Biochemist: A glutamate on a helix sits amid this site on an SRPBCC family protein from Bacteroidota, and the binder facing it is a nanobody.

The target sequence is: MRKSTTQTISISVQYDMVFEYISNPLTQKEWAINFIKDVKKVDNSFIAITPFGEIPLAFKSDKEMGIIDIILGGGEPIPTRLIKNNGGCEYVFTLFQPKEMPDSVWENEGIPGLIEELKALKSILERK

The starting nanobody is: EVQLVESGGGLVQAGGSLRLSCVASGITFRSKRAAWYRQPPGNERDWVATISIVGTRYADSVKGRFTVSRDNAKNTLYLQMNSLEPEDTATYYCWDFARMIWGQGTLVTVSS

Backbone model:
């Protein structure tokens, strides 16, 4: 069984605005700062610029159900969910340890790195 | 090609100090997460310290004695190690999170 972490963050911004921001491939570079350097649009597709090269980036989302699945390189979806909470939202992000990442790095960089990215996301959205 | 090269290791008496350096080719440290790890003889590689855009973090065993810093203009990561103890004896490695690469390591030996 792969190691995983599920992190949540409360965002004091109304649901529609948060959903539109997170589900937009072009905004990922603003908050996913540990991995994505840039995103470019090529015709009707998106490419993430990463330290490992250019990787296809796609989203599978459903606004009514709060689904925002992130798909990098045609791999397994990274499941995230957005949940209404009165005038705000709860964002839920489940990340699985990459095969090549040592356990010590997962514990001390992978998990904390996700927490930092979610805090950046909150800060950006609450600033507008 | 990106490489990380550590330096500054050596033999030091307990209570002494050393400053380690890690030089990266490329842009690894300017806005990115980087870290120091160490591998004591016969043991697994352990986390020591991390620097990121939000600040610094330290393993409990080194808090107050070690300081991680970086110089983005020189693309260099540093580890200042004070009040060294024999338990700090290890090969120290630089880690670049974005590229998931290690440096070659620099040996630190702390004698009693």
């Amino acid at each position: 069984m792969r190691k995983s972490t599920t992190q949540t963050i409360s965002i004091s911004v109304q649901y529609d605005m948060v959903f539109e921001y997170i589900s937009n491939p072009l905004t990922q570079k603003e908050w996913a700062i540990n991995f994505i350097k840039d995103v470019k649009k090529v015709d009707n597709s998106f490419i993430a610029i990463t330290p490992f090269g250019e990787i296809p980036l796609a989203f599978k989302s459903d606004k009514e159900m709060g689904i925002i699945d992130i798909i990098l390189g045609g791999g397994e979806p990274i499941p995230t969910r957005l949940i209404k909470n009165n005038g705000g939202c709860e964002y839920v992000f489940t990340l699985f340890q990459p095969k090549e990442m040592p356990d010590s790095v997962w514990e001390n960089e992978g998990i904390p790195g996700l927490i930092e990215e979610l805090k950046a996301l909150k800060s950006i959205l609450e600033r507008k | 090609e990106v490489q990380l090269v550590e330096s500054g290791g050596g033999l030091v008496q307990a209570g002494g100090s050393l400053r380690l350096s890690c030089v990266a080719s490329g842009i690894t440290f300017r806005s990115k997460r980087a870290a120091w790890y160490r591998q004591p003889p016969g043991n697994e590689r352990d986390w020591v310290a991390t620097i990121s855009i939000v600040g610094t973090r330290y393993a409990d065993s080194v808090k107050g004695r070690f300081t991680v810093s970086r110089d983005n203009a020189k693309n260099t990561l540093y580890l200042q190690m004070n009040s060294l103890e024999p338990e700090d004896t290890a090969t120290y490695y630089c880690w670049d999170f974005a590229r998931m690469i290690w440096g070659q390591g620099t040996l630190v030996t702390v004698s009693s």

How do they meet?

Structural biologist: That glutamate is target E109, contacted by binder R33, Y37, T50 and F97. CDR2 reaches target E116, while CDR3 lies against the target loops carrying P51 and M101. Numbering is sequential along each chain rather than by an antibody scheme. All structures and outcomes here are computed predictions, with no binding measured.

Biochemist: What does T50Y/A98R do?

Structural biologist: It scores far below the start, which remains the working design. Binder T50 in CDR2 originally hydrogen-bonds to target E109, and binder A98 in CDR3 rests on target P51. The variant has no reliable placement. Both new side chains may be too large, but their effects cannot be separated.

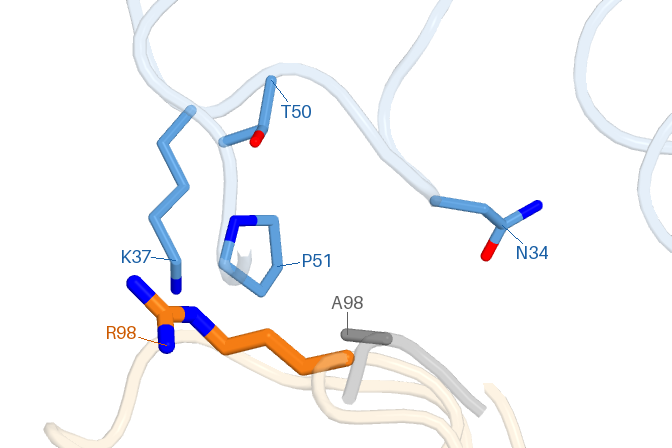
A98R overlaid on the earlier pose, with the old side chain gray, the new one orange, and target N34, K37, T50 and P51 blue. Only one of the repeated predictions is pictured each time, with dashes for its possible hydrogen bonds; the discussion ignores those that don't recur across predictions.

Biochemist: And R33K, in CDR1?

Structural biologist: That is expected to be a much weaker binder. The arginine forms salt bridges with target E109 and E116, whereas lysine yields no dependable pose. Charge alone seems insufficient; arginine's broad guanidinium group probably spans the glutamates better.

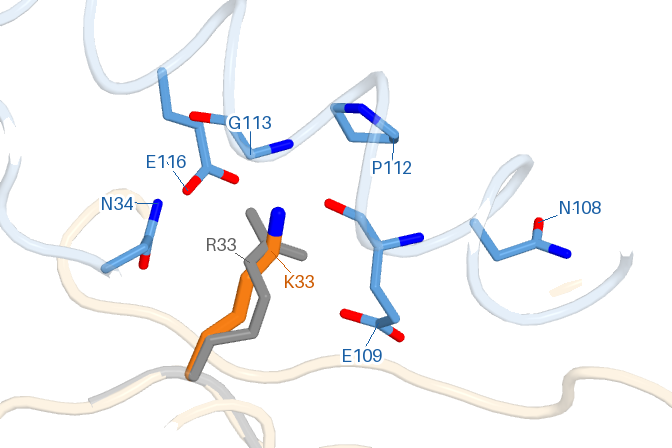
R33K overlaid on the earlier pose, near target E109 and E116.

Biochemist: What about I53V, in CDR2?

Structural biologist: It scores about level, so it is not adopted. Either side chain leans on target I33, suggesting that isoleucine's extra carbon adds little.

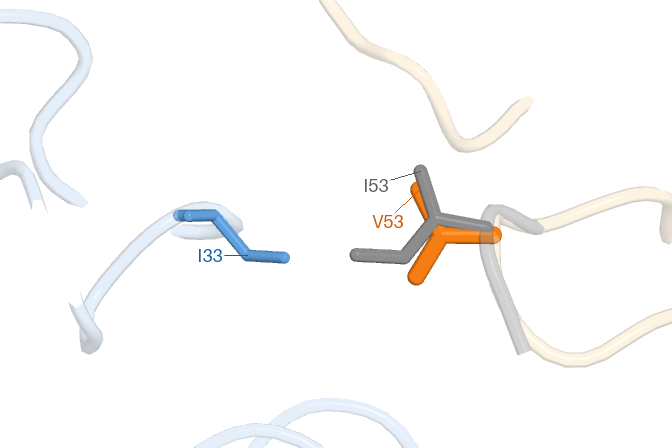
I53V beside target I33.

Biochemist: How does R33Y/S52T fare?

Structural biologist: By the model, it is far less likely to bind. Tyrosine cannot reproduce the arginine's salt bridges, and threonine might disturb the hydrogen bond from binder S52 in CDR2 to target E116. With no trustworthy pose, either could be responsible.

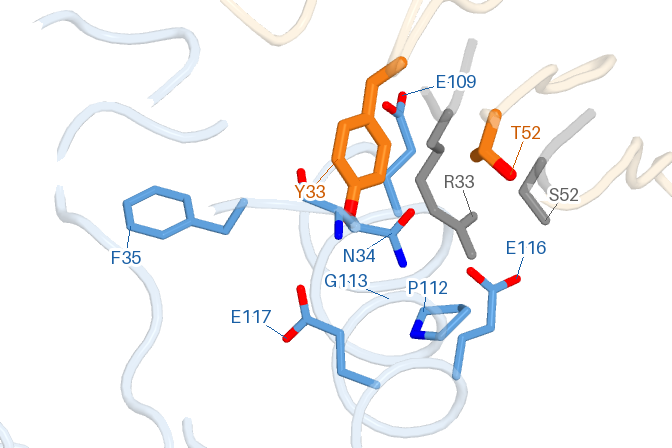
R33Y/S52T near target N34, E109 and E116.

Biochemist: What happens with F97H, in CDR3?

Structural biologist: It is predicted to stabilize the complex and becomes the working design. Phenylalanine touches target N34, M101, E109 and G110, while histidine keeps only E109. However, binder R33 gains a hydrogen bond to the target's N108 backbone and takes over from binder R57 against target P112. Binder Y37 also settles against target E109. A smaller, polar ring may suit the glutamate and let neighbors fit more closely.

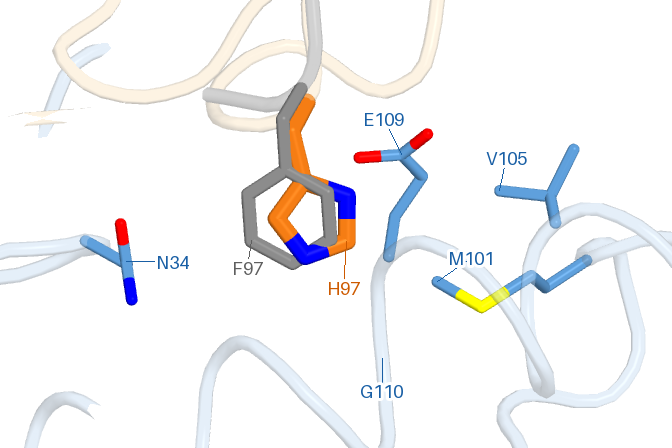
F97H among target N34, M101, E109 and G110.

Biochemist: And R33Y/V54P/A98L?

Structural biologist: A far poorer predicted binder, with no convincing pose. It gives up binder R33's network around target E109, puts proline where CDR2's valine meets target E116, and enlarges the alanine facing target P51. Losing arginine is a plausible cause, though not isolated here.

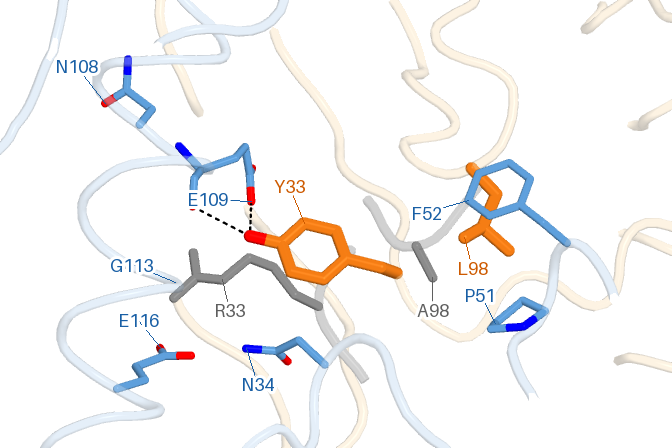
R33Y and A98L near target P51, E109 and E116.

Biochemist: What comes of A35Q/V54D/R57H?

Structural biologist: It scores far below the working design and cannot be placed reliably. Beforehand, binder A35 in CDR1 just grazes target E109, binder V54 contacts target E116, and binder R57 hydrogen-bonds to the target's N108 backbone. Glutamine might crowd the first glutamate, or aspartate repel the second.

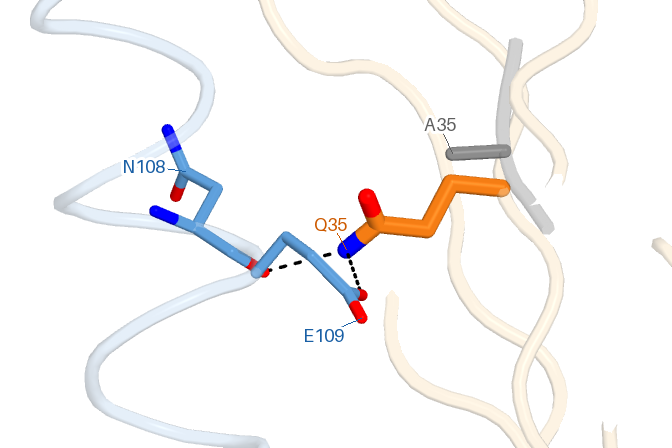
A35Q beside target N108 and E109.

Biochemist: How about R30W/T50Y?

Structural biologist: It is predicted to destabilize the complex severely, leaving the pose uncertain. Binder R30 in CDR1 has no consistent target contact, whereas T50 hydrogen-bonds to target E109. Suspicion again falls on the bulky tyrosine, but again it has a companion replacement.

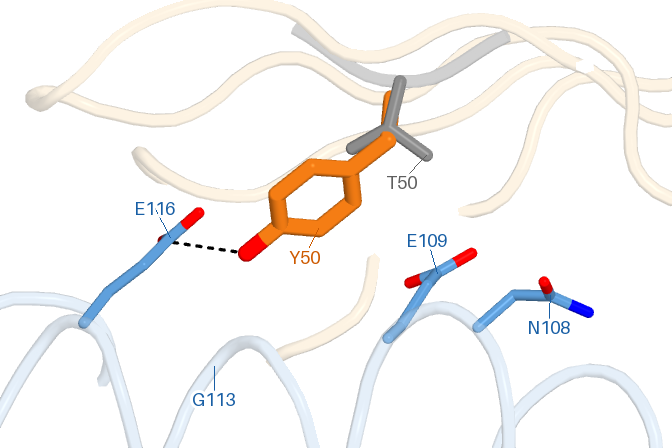
T50Y near target N108, E109, G113 and E116.

Biochemist: And M100I, in CDR3?

Structural biologist: That is much less likely to bind, by the model. Methionine lies along target P98, E100 and M101, while isoleucine gives no settled arrangement. A shorter chain that branches near the backbone may fit this loop poorly.

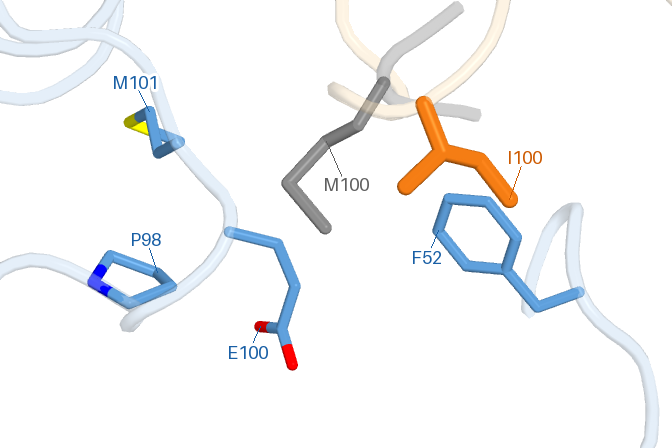
M100I among target F52, P98, E100 and M101.

Biochemist: What does V54S/M100R do?

Structural biologist: It is expected to be a stronger binder, and both replacements carry forward. Where valine merely touches target E116, serine hydrogen-bonds to it through side chain and backbone. Arginine keeps target M101 but trades P98 and E100 for F35 and F52. A hydroxyl suits a carboxylate, and a long, flexible chain can lie against aromatic rings, so either may contribute.

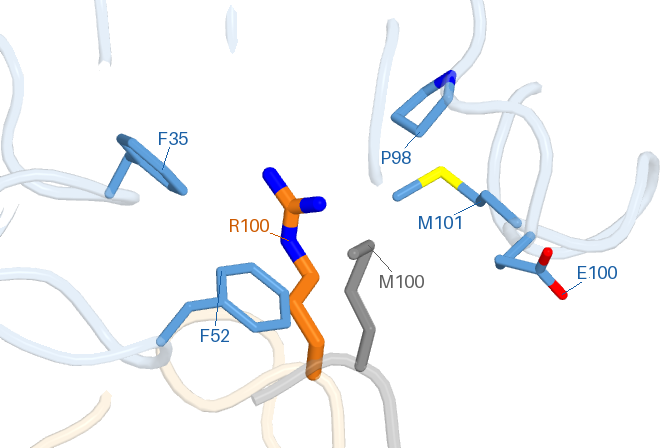
M100R among target F35, F52, P98, E100 and M101.

Biochemist: And R57K, in CDR2?

Structural biologist: The prediction hardly moves, and arginine stays. Lysine loses the hydrogen bond to the target's N108 backbone and finds no lasting substitute, so that bond appears dispensable.

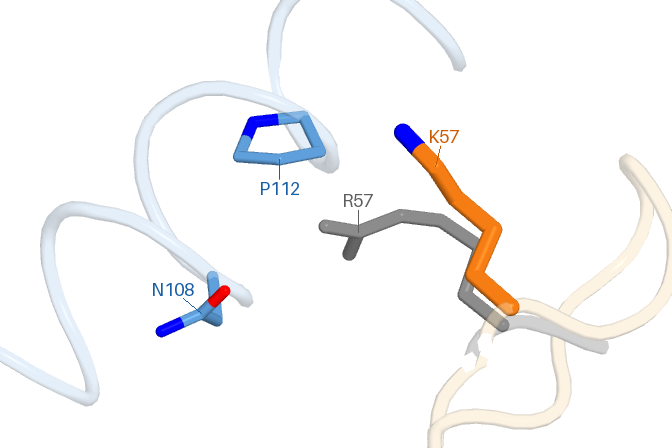
R57K near target N108 and P112.

Biochemist: Where does K32P/I53V/R99Y land?

Structural biologist: It scores above the working design and takes its place. In CDR1, proline shifts position 32 from target I33 to N34. Binder V53 retains target I33 and E116, adding a backbone hydrogen bond to the latter. In CDR3, tyrosine keeps target P51 while removing a positive charge near target K37. The binder's T28 backbone now hydrogen-bonds to that lysine, and binder F29 meets target I36 and K37. Relieved repulsion and a stiffer CDR1 are plausible explanations, neither isolated.

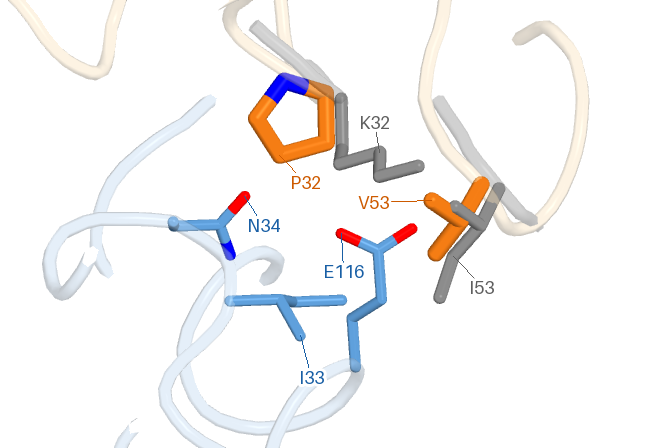
I53V and K32P near target I33, N34 and E116.

Biochemist: What about F29E/S54N?

Structural biologist: It is a poorer predicted binder. Binder F29 in CDR1 covers target I36, K37 and P51, but glutamate makes no persistent contact, despite the nearby lysine. Asparagine keeps the backbone bond to target E116 without serine's side-chain bond. Binder T28 and P32 lose target K37 and N34, respectively, and a new hydrogen bond from binder Y99 to target K37 apparently cannot compensate.

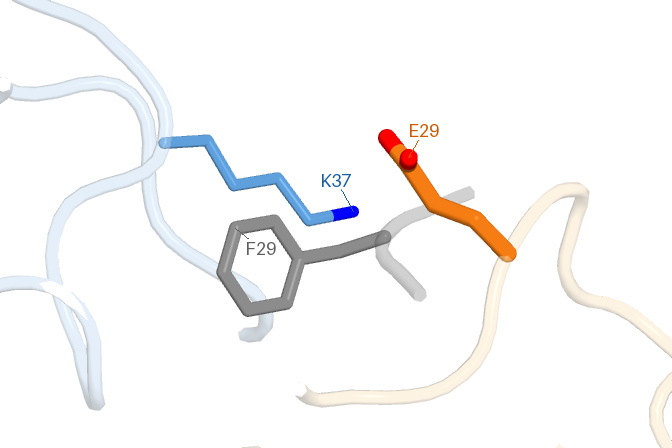
F29E near target K37, with the old binder overlaid on the new pose.

Biochemist: And W95K/A98L, both in CDR3?

Structural biologist: Expect a much weaker binder. Lysine still touches target V105, though without tryptophan's broad ring. Leucine presses on target F35 and P51, which alanine only brushes. Binder P32 gains target I33 and binder H97 gains target N34, but CDR1 loses its hold on target I36 and K37. Poorer nonpolar coverage or crowding by leucine could explain it.

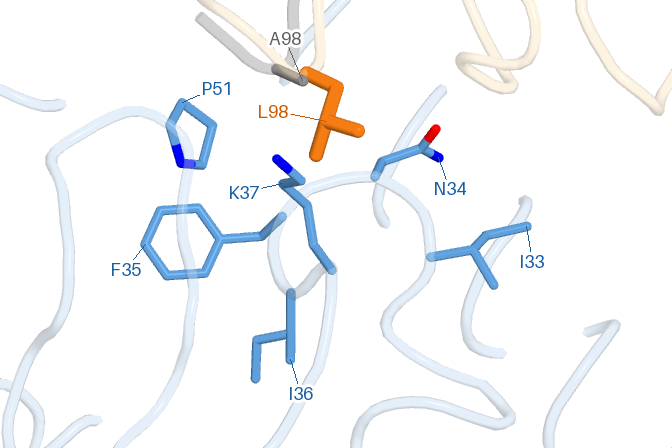
A98L near target F35, I36, K37 and P51.

Biochemist: How does S54A/Y99F/R100D compare?

Structural biologist: It scores far below the working design, with no credible pose. Alanine removes the hydroxyl bonded to target E116, phenylalanine alters the ring on target P51, and aspartate replaces the arginine on target F52. A short acid seems ill suited to that aromatic surface near target E100, but the blame may be shared.

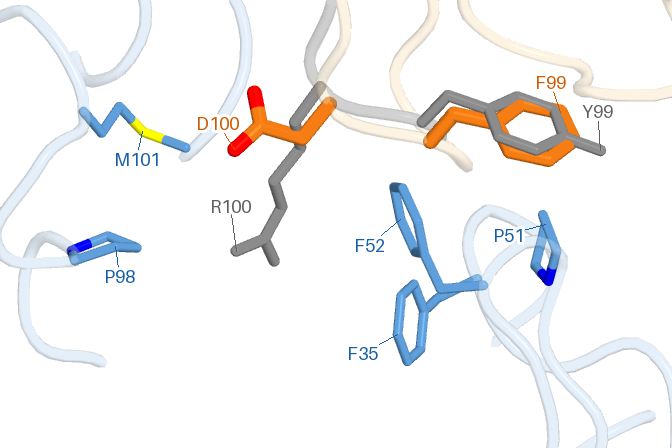
Y99F and R100D near target F35, P51, F52 and M101.

Biochemist: What happens with P32I/Y99F?

Structural biologist: The pair is predicted to destabilize the complex and is not kept. Isoleucine contacts target I33 instead of N34, while phenylalanine stays on target P51. Binder F29 loses target I36 and P51, and binder V53 loses target I33. Proline may help position CDR1, although a role for tyrosine's hydroxyl cannot be excluded.

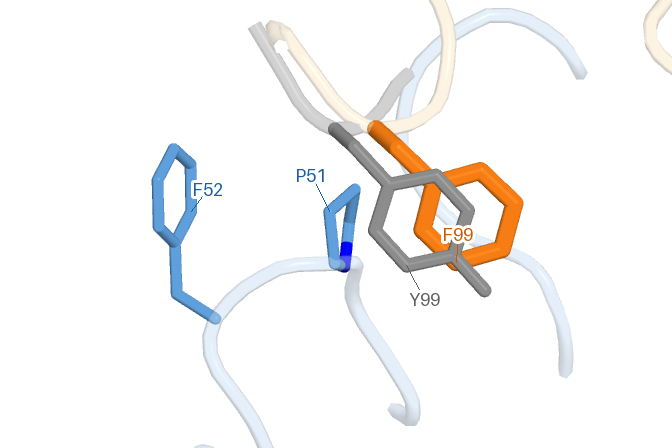
Y99F beside target P51 and F52.

Biochemist: Which design is best overall?

Structural biologist: The one carrying K32P/I53V/S54 in place of V54, together with the CDR3 changes: in full, K32P/I53V/V54S/F97H/R99Y/M100R. It is a far better predicted binder than the start, with a confidently modelled interface.

Its sequence is: EVQLVESGGGLVQAGGSLRLSCVASGITFRSPRAAWYRQPPGNERDWVATISVSGTRYADSVKGRFTVSRDNAKNTLYLQMNSLEPEDTATYYCWDHAYRIWGQGTLVTVSS

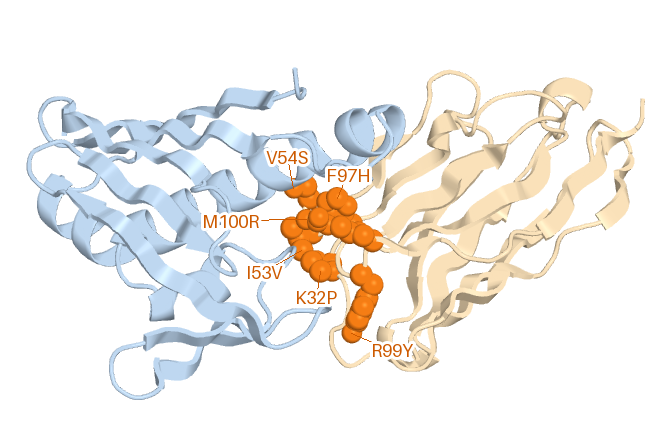
The whole final complex, with the target pale blue, the binder pale orange and side chains that differ from the start as orange spheres.

Biochemist: So what does this target want from a binder?

Structural biologist: The predictions favor polar partners around target E109 and E116. Binder R33 bridges them, and even lysine is no substitute. Binder Y37 and T50 offer hydroxyls to the first glutamate, with histidine preferred over phenylalanine alongside at 97. Binder S52, S54 and the CDR2 backbone hydrogen-bond to the second.

Around that center, the favored design uses aromatic surfaces: binder W95 and W102 on target V105, binder W47 on target N108, and binder F29 and Y99 around target P51. On the binder, a long, flexible side chain appears to suit position 100, alanine 98 and proline 32, while 53 and 57 tolerate conservative replacements.

The clearest predicted liabilities are losing binder R33 and placing isoleucine at 100. More tentatively, because the evidence comes from combined replacements, the predictions favor avoiding bulk at binder positions 35, 50 and 98, acids at 29, 54 and 100, and positive charge near target K37.